The target was the L-amino acid ligase C-terminal domain-containing protein from Chloroflexota, in a sequence that may represent one domain of it. Its binding site joined an acidic helix, a short nonpolar loop and a neighbouring helix with polar and charged side chains. The structures and outcomes described here were computed rather than measured, and remain unverified predictions.

Target sequence: MILRHAIGEEVQSVERDTYAAGVMMIPIPSAGMLKAVKGVEEAEAVPLITGVEITAQLHHLLVPLPEGASYLGFIFARGDTPEAVEEAIRQAHSRLHFEIRREIPVLSMR

The binder was an antibody Fv, numbered sequentially along each chain rather than by an antibody convention.

Starting design: VH: DVQLKQSGPGLVQPSQSLSITCTVSGFSLTGANMHWVRQSPGKGLEWLGVIYKRGGISYNAAFISRLTISKDNSKSQVFFKMNSLQANDTGIYYCGRLDNGRGRNYWGQGTSVTVSS VL: DIQMTQTTSSLSASLGDRVTISCRASQDIKKYLNWYQQKPDGTVKLLIYYASSLLSGVPSRFSGSGSGTDYSLTISNLEQEDIATYFCQQSYSSSLTFGGGTKLEIK

Here is the predicted structure of the unmutated complex.
């Protein structure tokens, strides 16, 4: 089962001296086993993106916030304005596809 | 200084294969996405595909059945091979680094390809 | 695929003129729109990225504008060296597409 994460996640951006920078902590959209990640290189290719880092491990159980304490990864951008940076991050996020399979979950979580 | 130097044939017979090598200098292929674009009288500029810095490849769907892109990071070379050329494949074929931020947009000199019939 | 349309294929103007070249996308491309200049010798150079951001070293007489589906390139105070074909290109999709080009001639 492939779950596509929707627009609306918090994007943090700031304007400094001569540039703006931003980061998204990629939220876990649903509980389950992470089976695949697609689109990382496509996401990195979005203009203004400086990095896409997937920190979630394949074949590990995902637990969304607030019950969990982790993210799927991070998206970083730098550009001329906060608006451009935020749009770049959202575009990069839209190119990522996390395949999450539901599992019988509960007893393995503490 | 950044250079993208293309080698390859000028004249190709119908149904033959086209091979072009793009040799880069001034940057590392491990830090760049490398694109192929052609320019033809009938279709103008057409994106053909990309090989990403990490080695992933995406093709224009219209070409996926006959196009192969690869690279050798240690030789700073990107390879383009297209099979089954026809007359409408006549045009100029470019390799390019099309990273639009921070001025990293560089094009090779182009390889003129004529498919005679 | 996202279709990019430049309805004007050829444009003649006088030195010193202001010219505007238009580009339309088949869908909202969120300002992921680039402008390229191709000189008669075939050399291609990026002028503008993200609809309006001027690349370092490009003369300030070049400017870009637009949003959504409609974009334009403006050249103020046209000079002889501006004889070229101008292409728009979207990078909203990872599958890139180009406009048909607008050839600019000086008369």

At the outset, heavy-chain Y52, R54 and G56 in CDR-H2 faced the acidic helix, which carried the target's E41, E42 and E44. Light-chain Y32 lay between the target's loop, at V46 and P47, and the other helix, at E87 and Q91. CDR-L3 hydrogen-bonded through its backbone to the target's Q91 and R95.

## Design 1: CDR-L2 and CDR-L3

Swapped into the starting design, light-chain Y50E + S94R left predicted binding essentially unaltered. Y50 had packed on the target's A84, whereas the glutamate rested on its L48. R94 lay against the target's E42, as the serine had, without forming the salt bridge their opposite charges might suggest. Heavy-chain Y52 also reached the target's A45, but the starting design remained the running best.

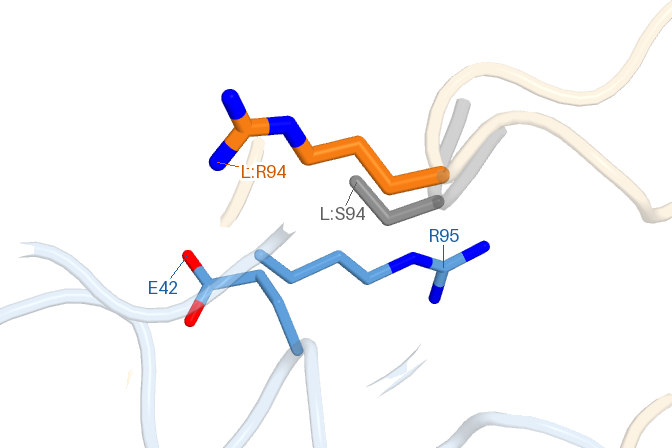
Light-chain S94R with the target's E42 and R95, showing the old side chain in gray, the new one in orange and target residues in blue, as in all the close-ups. These views use one predicted model apiece and draw its polar contacts as dashes; the text goes by what most predictions agree on, which may be fewer bonds.

## Design 2: CDR-H2 and CDR-H3

Carrying heavy-chain R54N + R102D, the binder formed a modelled interaction far weaker than that of the running best. It could not be placed reliably, so its new contacts were unknown. R54 had packed on the target's E41 and formed a salt bridge with E44, which a short, neutral asparagine could not reproduce. That loss may have outweighed any relief from removing heavy-chain R102's positive charge near the target's R78.

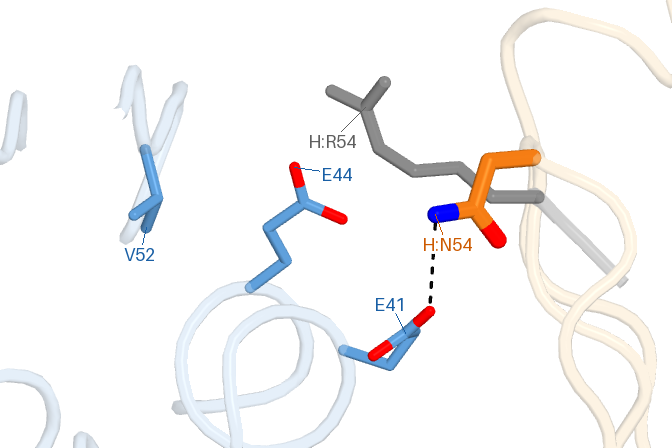
Heavy-chain R54N with the target's E41, E44 and V52.

## Design 3: CDR-H2 and CDR-L3

With heavy-chain R54K + light-chain S94W installed, the design was predicted to be a far inferior binder. Again no dependable pose emerged. Lysine kept the positive charge but lacked arginine's broad, flat hydrogen-bonding group, while tryptophan added considerable bulk where serine had touched the target's E42. Either edit could have been responsible.

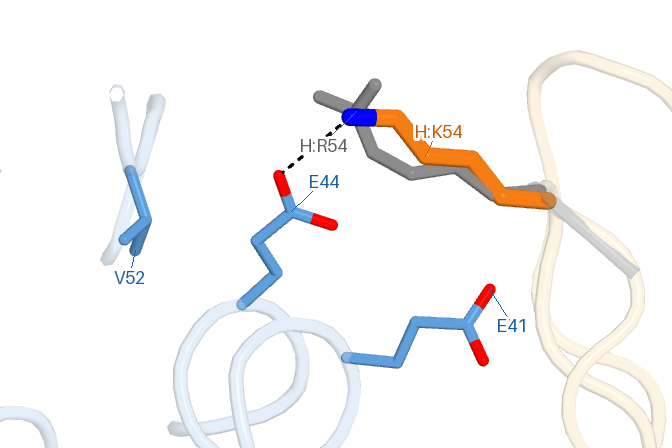
Heavy-chain R54K with the target's E41, E44 and V52.

## Design 4: CDR-L2 and CDR-L3

With light-chain S53D + Y92S present, the binder's predicted hold loosened. S53 had only grazed the target's D80, and aspartate set a like charge beside it. S92 kept the backbone hydrogen bonds to the target's Q91 and R95 but lost the tyrosine's packing on Q91. Light-chain Y32 also lost its packing on the target's E87 and its hydrogen bonds to the backbone of E87 and A88. A new salt bridge from light-chain K30 to that glutamate apparently did not compensate.

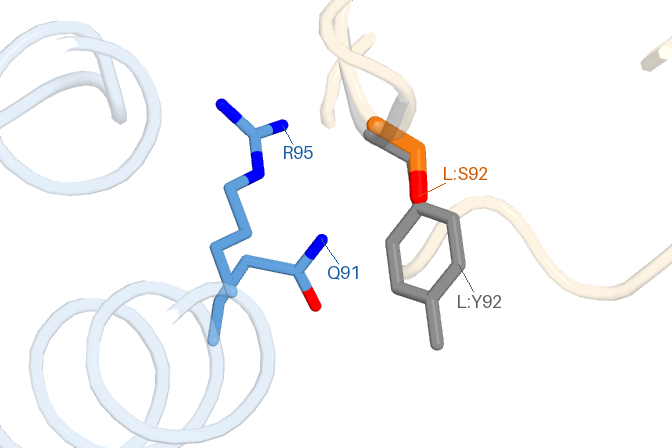
Light-chain Y92S with the target's Q91 and R95.

## Design 5: CDR-H2

Computed affinity after heavy-chain R54S + G56Q stood below that of the running best, and the pose was uncertain. Both original residues had hydrogen-bonded through their backbones to the target's E41. Neither replacement was charged, so the loop probably lost its electrostatic match to the acidic helix.

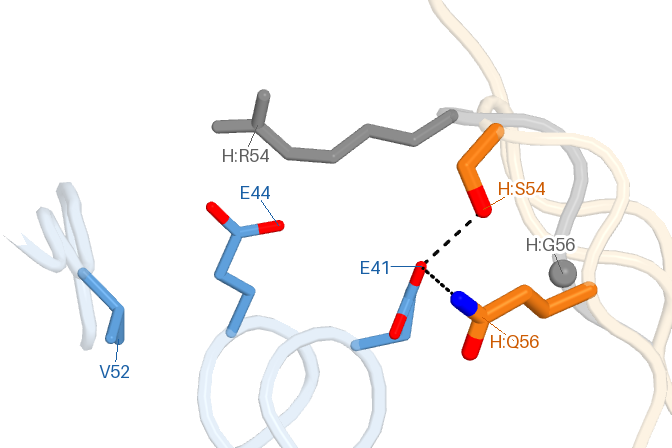
Heavy-chain R54S + G56Q with the target's E41, E44 and V52.

## Design 6: light-chain framework and CDR-L3

Light-chain Y49W + S91E brought a predicted gain in affinity. Framework Y49 had scarcely reached the target's L48 and D80, whereas the larger tryptophan packed on L48. Light-chain E91 kept the backbone hydrogen bond to the target's R95 and added packing on P47. Heavy-chain R102 left the like charge of the target's R78 and hydrogen-bonded to the target's backbone at I49. Fuller coverage of the nonpolar loop plausibly helped, and both edits were carried forward as the running best.

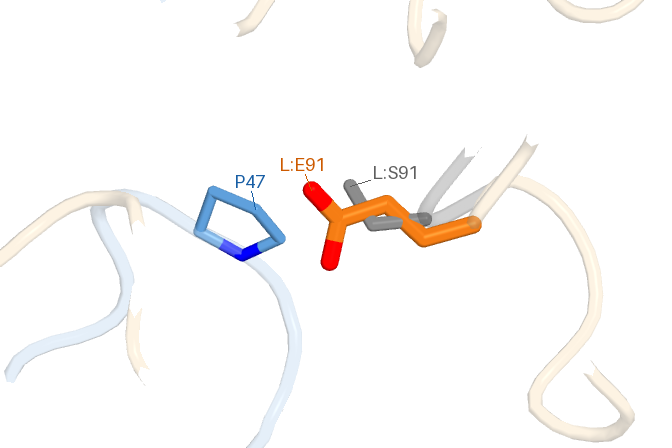
Light-chain S91E with the target's P47.

## Design 7: CDR-L3

Swapped into the running best, light-chain Y92Q + S94T made little difference to predicted binding. Glutamine kept the backbone hydrogen bonds and replaced the ring's packing on the target's Q91 with a hydrogen bond. Threonine still touched the target's E42 and also reached R95. The exchanges seemed to balance, and the pair was not kept.

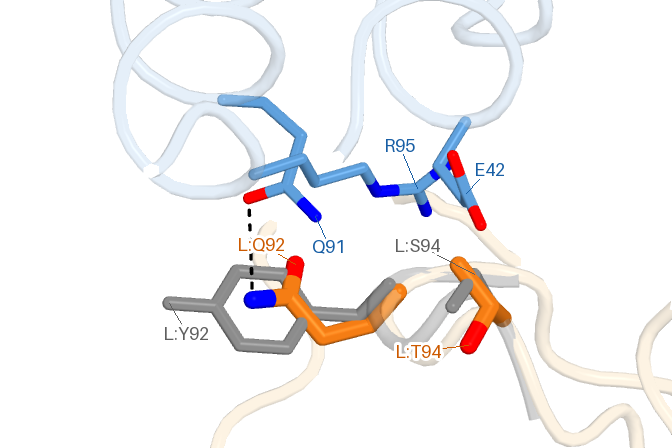
Light-chain Y92Q + S94T with the target's E42, Q91 and R95.

## Design 8: CDR-H2 and CDR-H3

Carrying heavy-chain Y52K + G101V, the binder was expected to interact far more weakly than the running best. It had no reliable pose. Y52 had lain against the target's E41 and E42, and lysine offered a complementary charge but no broad ring. Valine also added a branched side chain where glycine had just brushed the target's P47, possibly constraining CDR-H3.

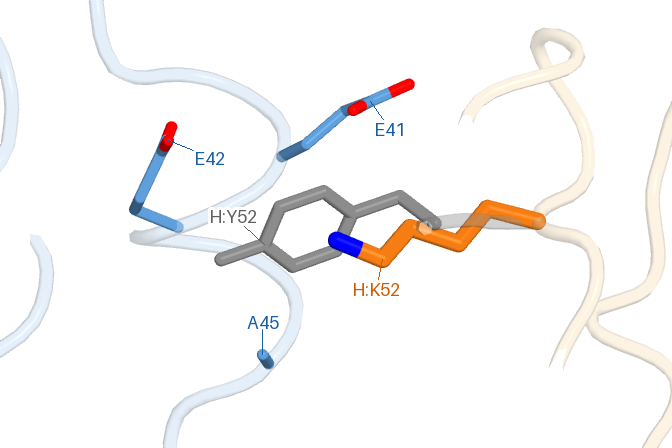
Heavy-chain Y52K with the target's E41, E42 and A45.

## Design 9: CDR-H3 and CDR-L3

With heavy-chain N100T + light-chain Y92Q installed, the design was predicted to be a superior binder. N100 had made no lasting contact, and threonine only skimmed the target's P47. Q92 again traded packing on the target's Q91 for a hydrogen bond. Meanwhile, heavy-chain R102 lost its bond to the target's I49, and light-chain K30 came off the target's E87. The contacts did not readily explain the gain, particularly as Y92Q had featured in a neutral pair. Both edits joined the running best.

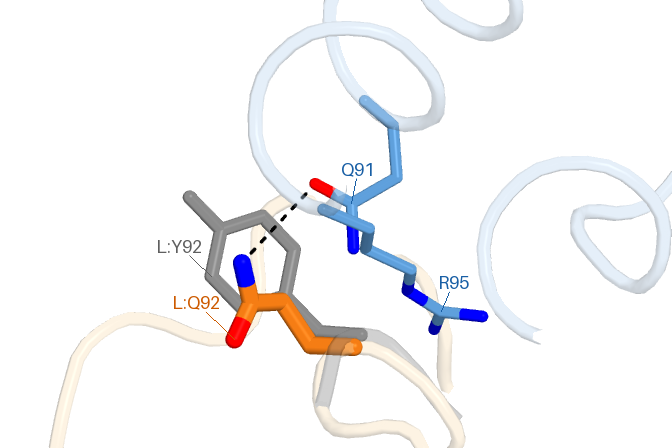
Light-chain Y92Q with the target's Q91 and R95.

## Design 10: CDR-L1 and CDR-L3

With light-chain Y32F + S94V present, the predicted hold stayed about the same. Phenylalanine gave up the hydrogen bond to the target's E87 backbone but extended the ring's packing to V46 and A88. Valine added contact with the target's R95 to that with E42, while light-chain K30 and Y50 regained the target's E87 and A84, respectively. Extra packing may have offset the missing hydroxyl. The running best was unchanged.

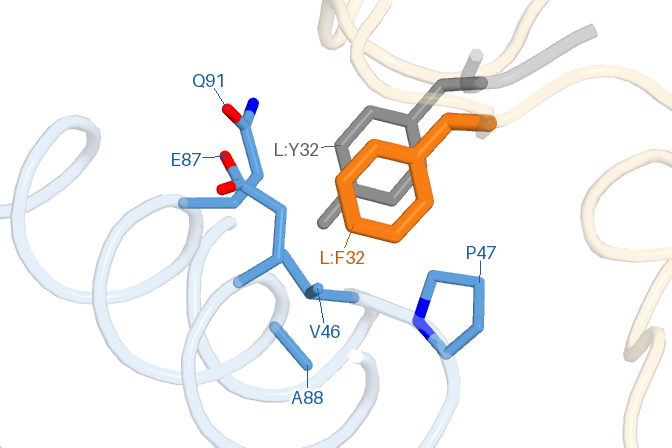
Light-chain Y32F with the target's V46, P47, E87, A88 and Q91.

## Design 11: light-chain framework and CDR-L3

Modelled affinity after light-chain W49Y + S93Q stood below that of the running best. W49 had covered the target's P47 and L48, whereas the restored tyrosine made no consistent contact. Position 93 remained marginal to the target's R95 with either side chain. Losing the larger ring was therefore the likelier cause, though it was not tested alone.

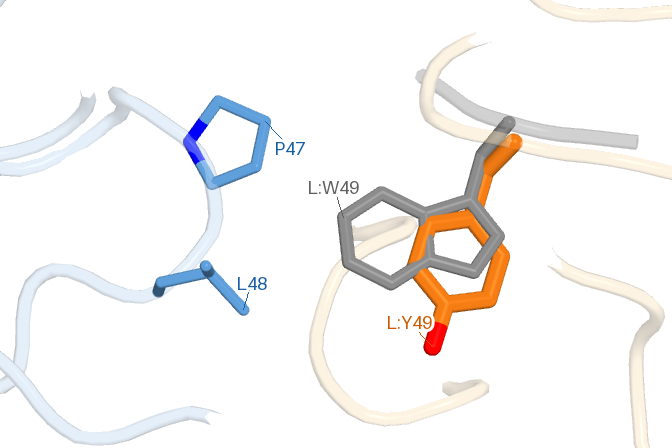
Light-chain W49Y with the target's P47 and L48.

## Design 12: CDR-H2 and CDR-H3

Heavy-chain Y52G + T100V gave a large predicted loss in affinity, with no trustworthy pose. Glycine removed the whole side chain that had packed on the target's E41 and E42. Valine resembled threonine in shape, at a position that hardly met the target's P47, so the missing ring seemed the more probable explanation.

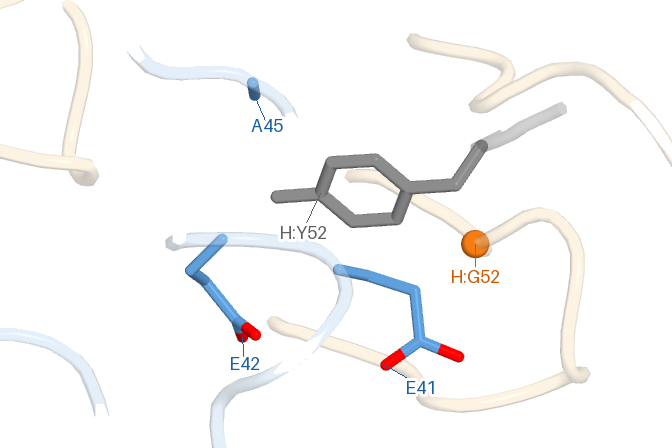
Heavy-chain Y52G with the target's E41, E42 and A45.

## Design 13: CDR-H2

Swapped into the running best, heavy-chain Y52N + G56K severely impaired predicted binding. The binder's placement was unresolved. Asparagine was too small to match tyrosine's coverage of the target's E41 and E42, and lysine replaced a glycine whose backbone had bonded to E41. The result fitted a need for the ring but said little about the lysine itself.

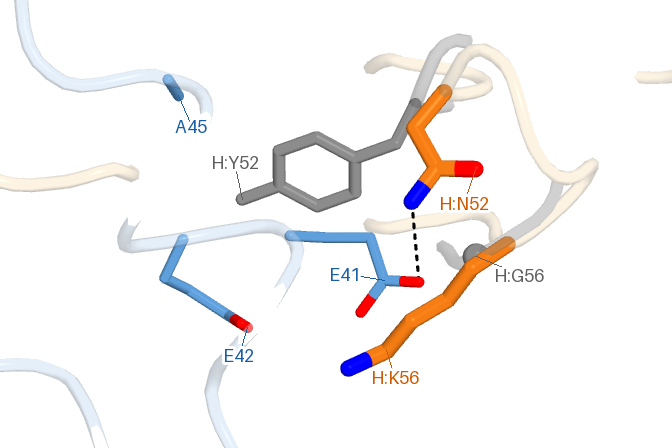
Heavy-chain Y52N + G56K with the target's E41, E42 and A45.

## Design 14: CDR-H2 and CDR-H3

Carrying heavy-chain G56K + R102D, the binder formed a stronger modelled interaction than the running best. In place of glycine's backbone hydrogen bond, K56 packed on the target's E41 and formed a salt bridge with E42. R102 had by then been bonded to the backbone of the target's R78, close to its like charge, whereas D102 made no persistent contact. Light-chain Y32 lost its packing on the target's E87.

Better charge matching at either site could have explained the gain, and both edits were carried forward. Each had appeared in a much poorer design alongside a replacement of heavy-chain Y52 or R54, which suggested those partners had caused the earlier losses.

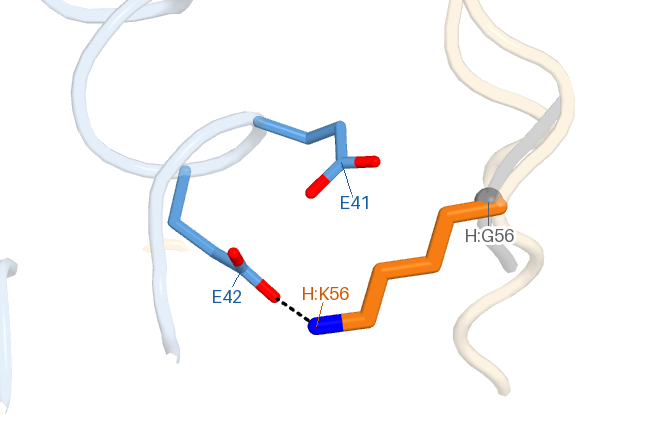
Heavy-chain G56K with the target's E41 and E42.

## Design 15: CDR-H3

With heavy-chain T100I + G101L installed, the design was expected to be a far inferior binder. Threonine had grazed the target's P47, and glycine both P47 and L48, but neither larger replacement settled against them. Light-chain Y32 also lost its hydrogen bond to the target's E87. The added bulk may have reshaped CDR-H3 instead of filling space at the interface.

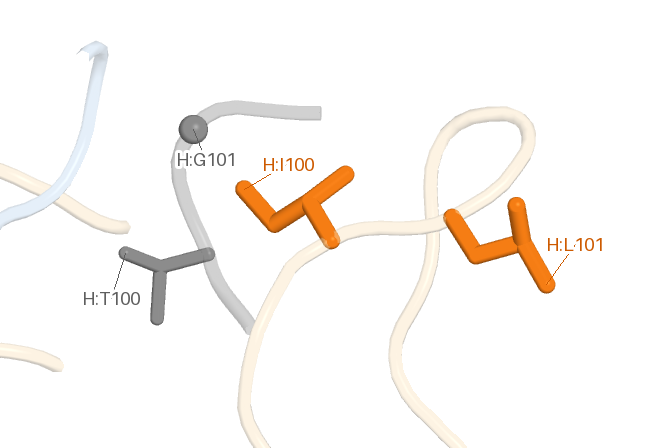
Heavy-chain T100I + G101L, with the old binder laid onto the new pose and no target residue close enough to be drawn.

## Design 16: CDR-H2 and CDR-H3

With heavy-chain R54F + T100S present, the predicted hold loosened sharply. Phenylalanine made only glancing contact with the target's E41 and E44, giving up arginine's packing and salt bridge. Serine skimmed the target's P47 as threonine had, and light-chain Y32 again lost its bond to the target's E87. A nonpolar ring was probably a poor partner for these carboxylates.

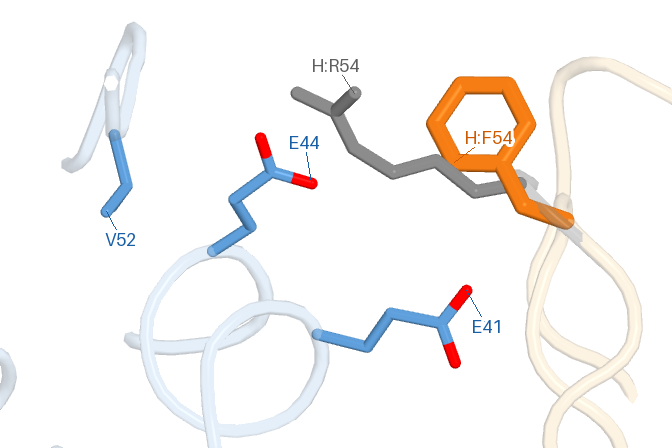
Heavy-chain R54F with the target's E41, E44 and V52.

## Design 17: CDR-H2 and CDR-L3

Computed affinity after heavy-chain S58N + light-chain S94T stood below that of the running best. N58 lost serine's faint contact with the target's E42, while T94 kept its own and added the target's R95. Heavy-chain K56 gained packing on the target's E42, and light-chain Y32 on its E87. These mostly added contacts did not account for the decline.

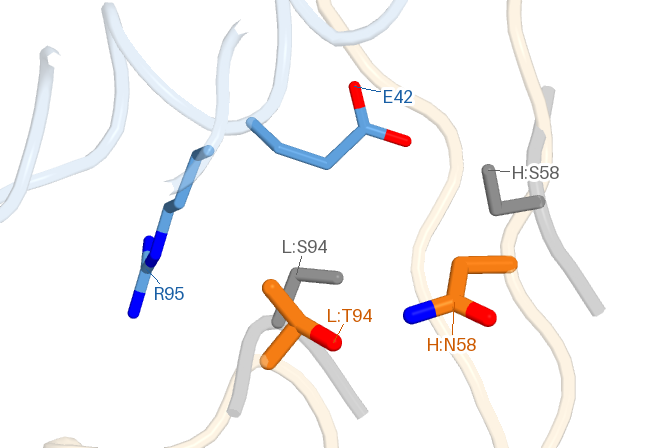
Light-chain S94T + heavy-chain S58N with the target's E42 and R95.

## Design 18: CDR-H2 and CDR-L3

Heavy-chain K56H + light-chain E91I produced a large predicted loss in affinity. Histidine, usually neutral, replaced lysine's packing and salt bridge with hydrogen bonds to the target's E41 and E42. Isoleucine preserved the packing on the target's P47 and the backbone bond to R95, but removed a negative charge. Light-chain Y32 traded its hydrogen bond to the target's E87 for packing there and on V46. The lost charges may have mattered, although heavy-chain R54 gained a salt bridge to the target's E41.

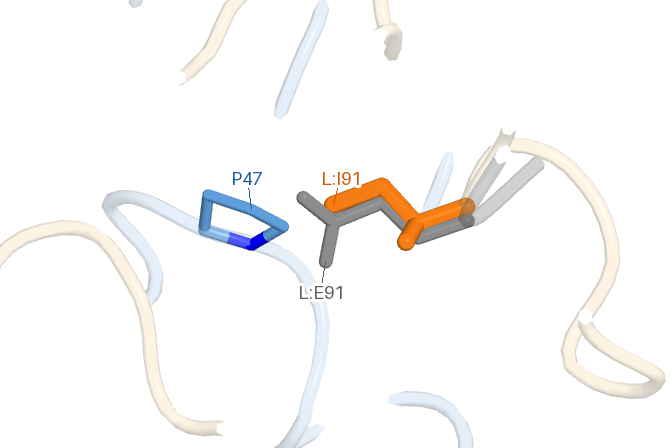
Light-chain E91I with the target's P47.

## The final design

Design 14 was the overall best, carrying heavy-chain G56K + N100T + R102D and light-chain Y49W + S91E + Y92Q. It was predicted to bind far better than the starting design, with a confidently modelled interface.

Final sequence: VH: DVQLKQSGPGLVQPSQSLSITCTVSGFSLTGANMHWVRQSPGKGLEWLGVIYKRGKISYNAAFISRLTISKDNSKSQVFFKMNSLQANDTGIYYCGRLDTGDGRNYWGQGTSVTVSS VL: DIQMTQTTSSLSASLGDRVTISCRASQDIKKYLNWYQQKPDGTVKLLIWYASSLLSGVPSRFSGSGSGTDYSLTISNLEQEDIATYFCQQEQSSSLTFGGGTKLEIK

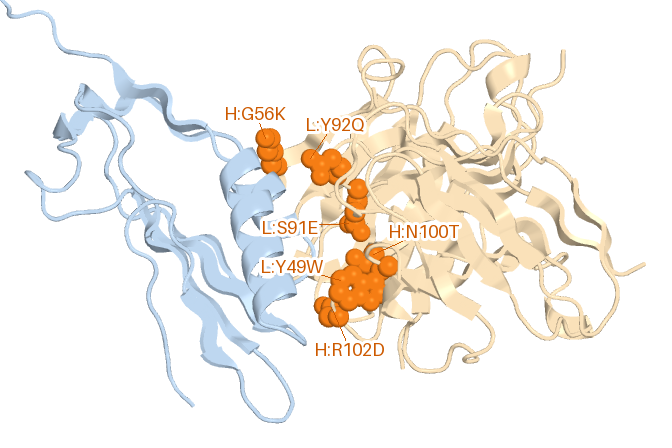
The whole final complex, with the target in pale blue, the binder in pale orange and side chains that differ from the start as orange spheres.

## What the target wanted

Because edits always came in pairs, preferences at single positions were inferences. Against the target's E41, E42 and E44, the predictions favored an aromatic ring flanked by long, positive side chains: heavy-chain Y52, R54 and K56. Every design that replaced Y52 or R54 fared worse, even when the replacement was lysine.

Over the target's P47 and L48, they favored a large aromatic at light-chain 49, with glutamate at light-chain 91 and a ring at light-chain 32, where phenylalanine appeared tolerable. At the target's Q91 and R95, CDR-L3 relied on backbone hydrogen bonds, supplemented by a side chain at light-chain 92 long enough to engage the target's glutamine. Extra contact from light-chain 94 brought no evident benefit.

The predictions also favored threonine and glycine at heavy-chain 100 and 101. They argued against adding bulk there, against removing positive charge opposite the acidic helix, and against placing like charges beside the target's R78 or D80.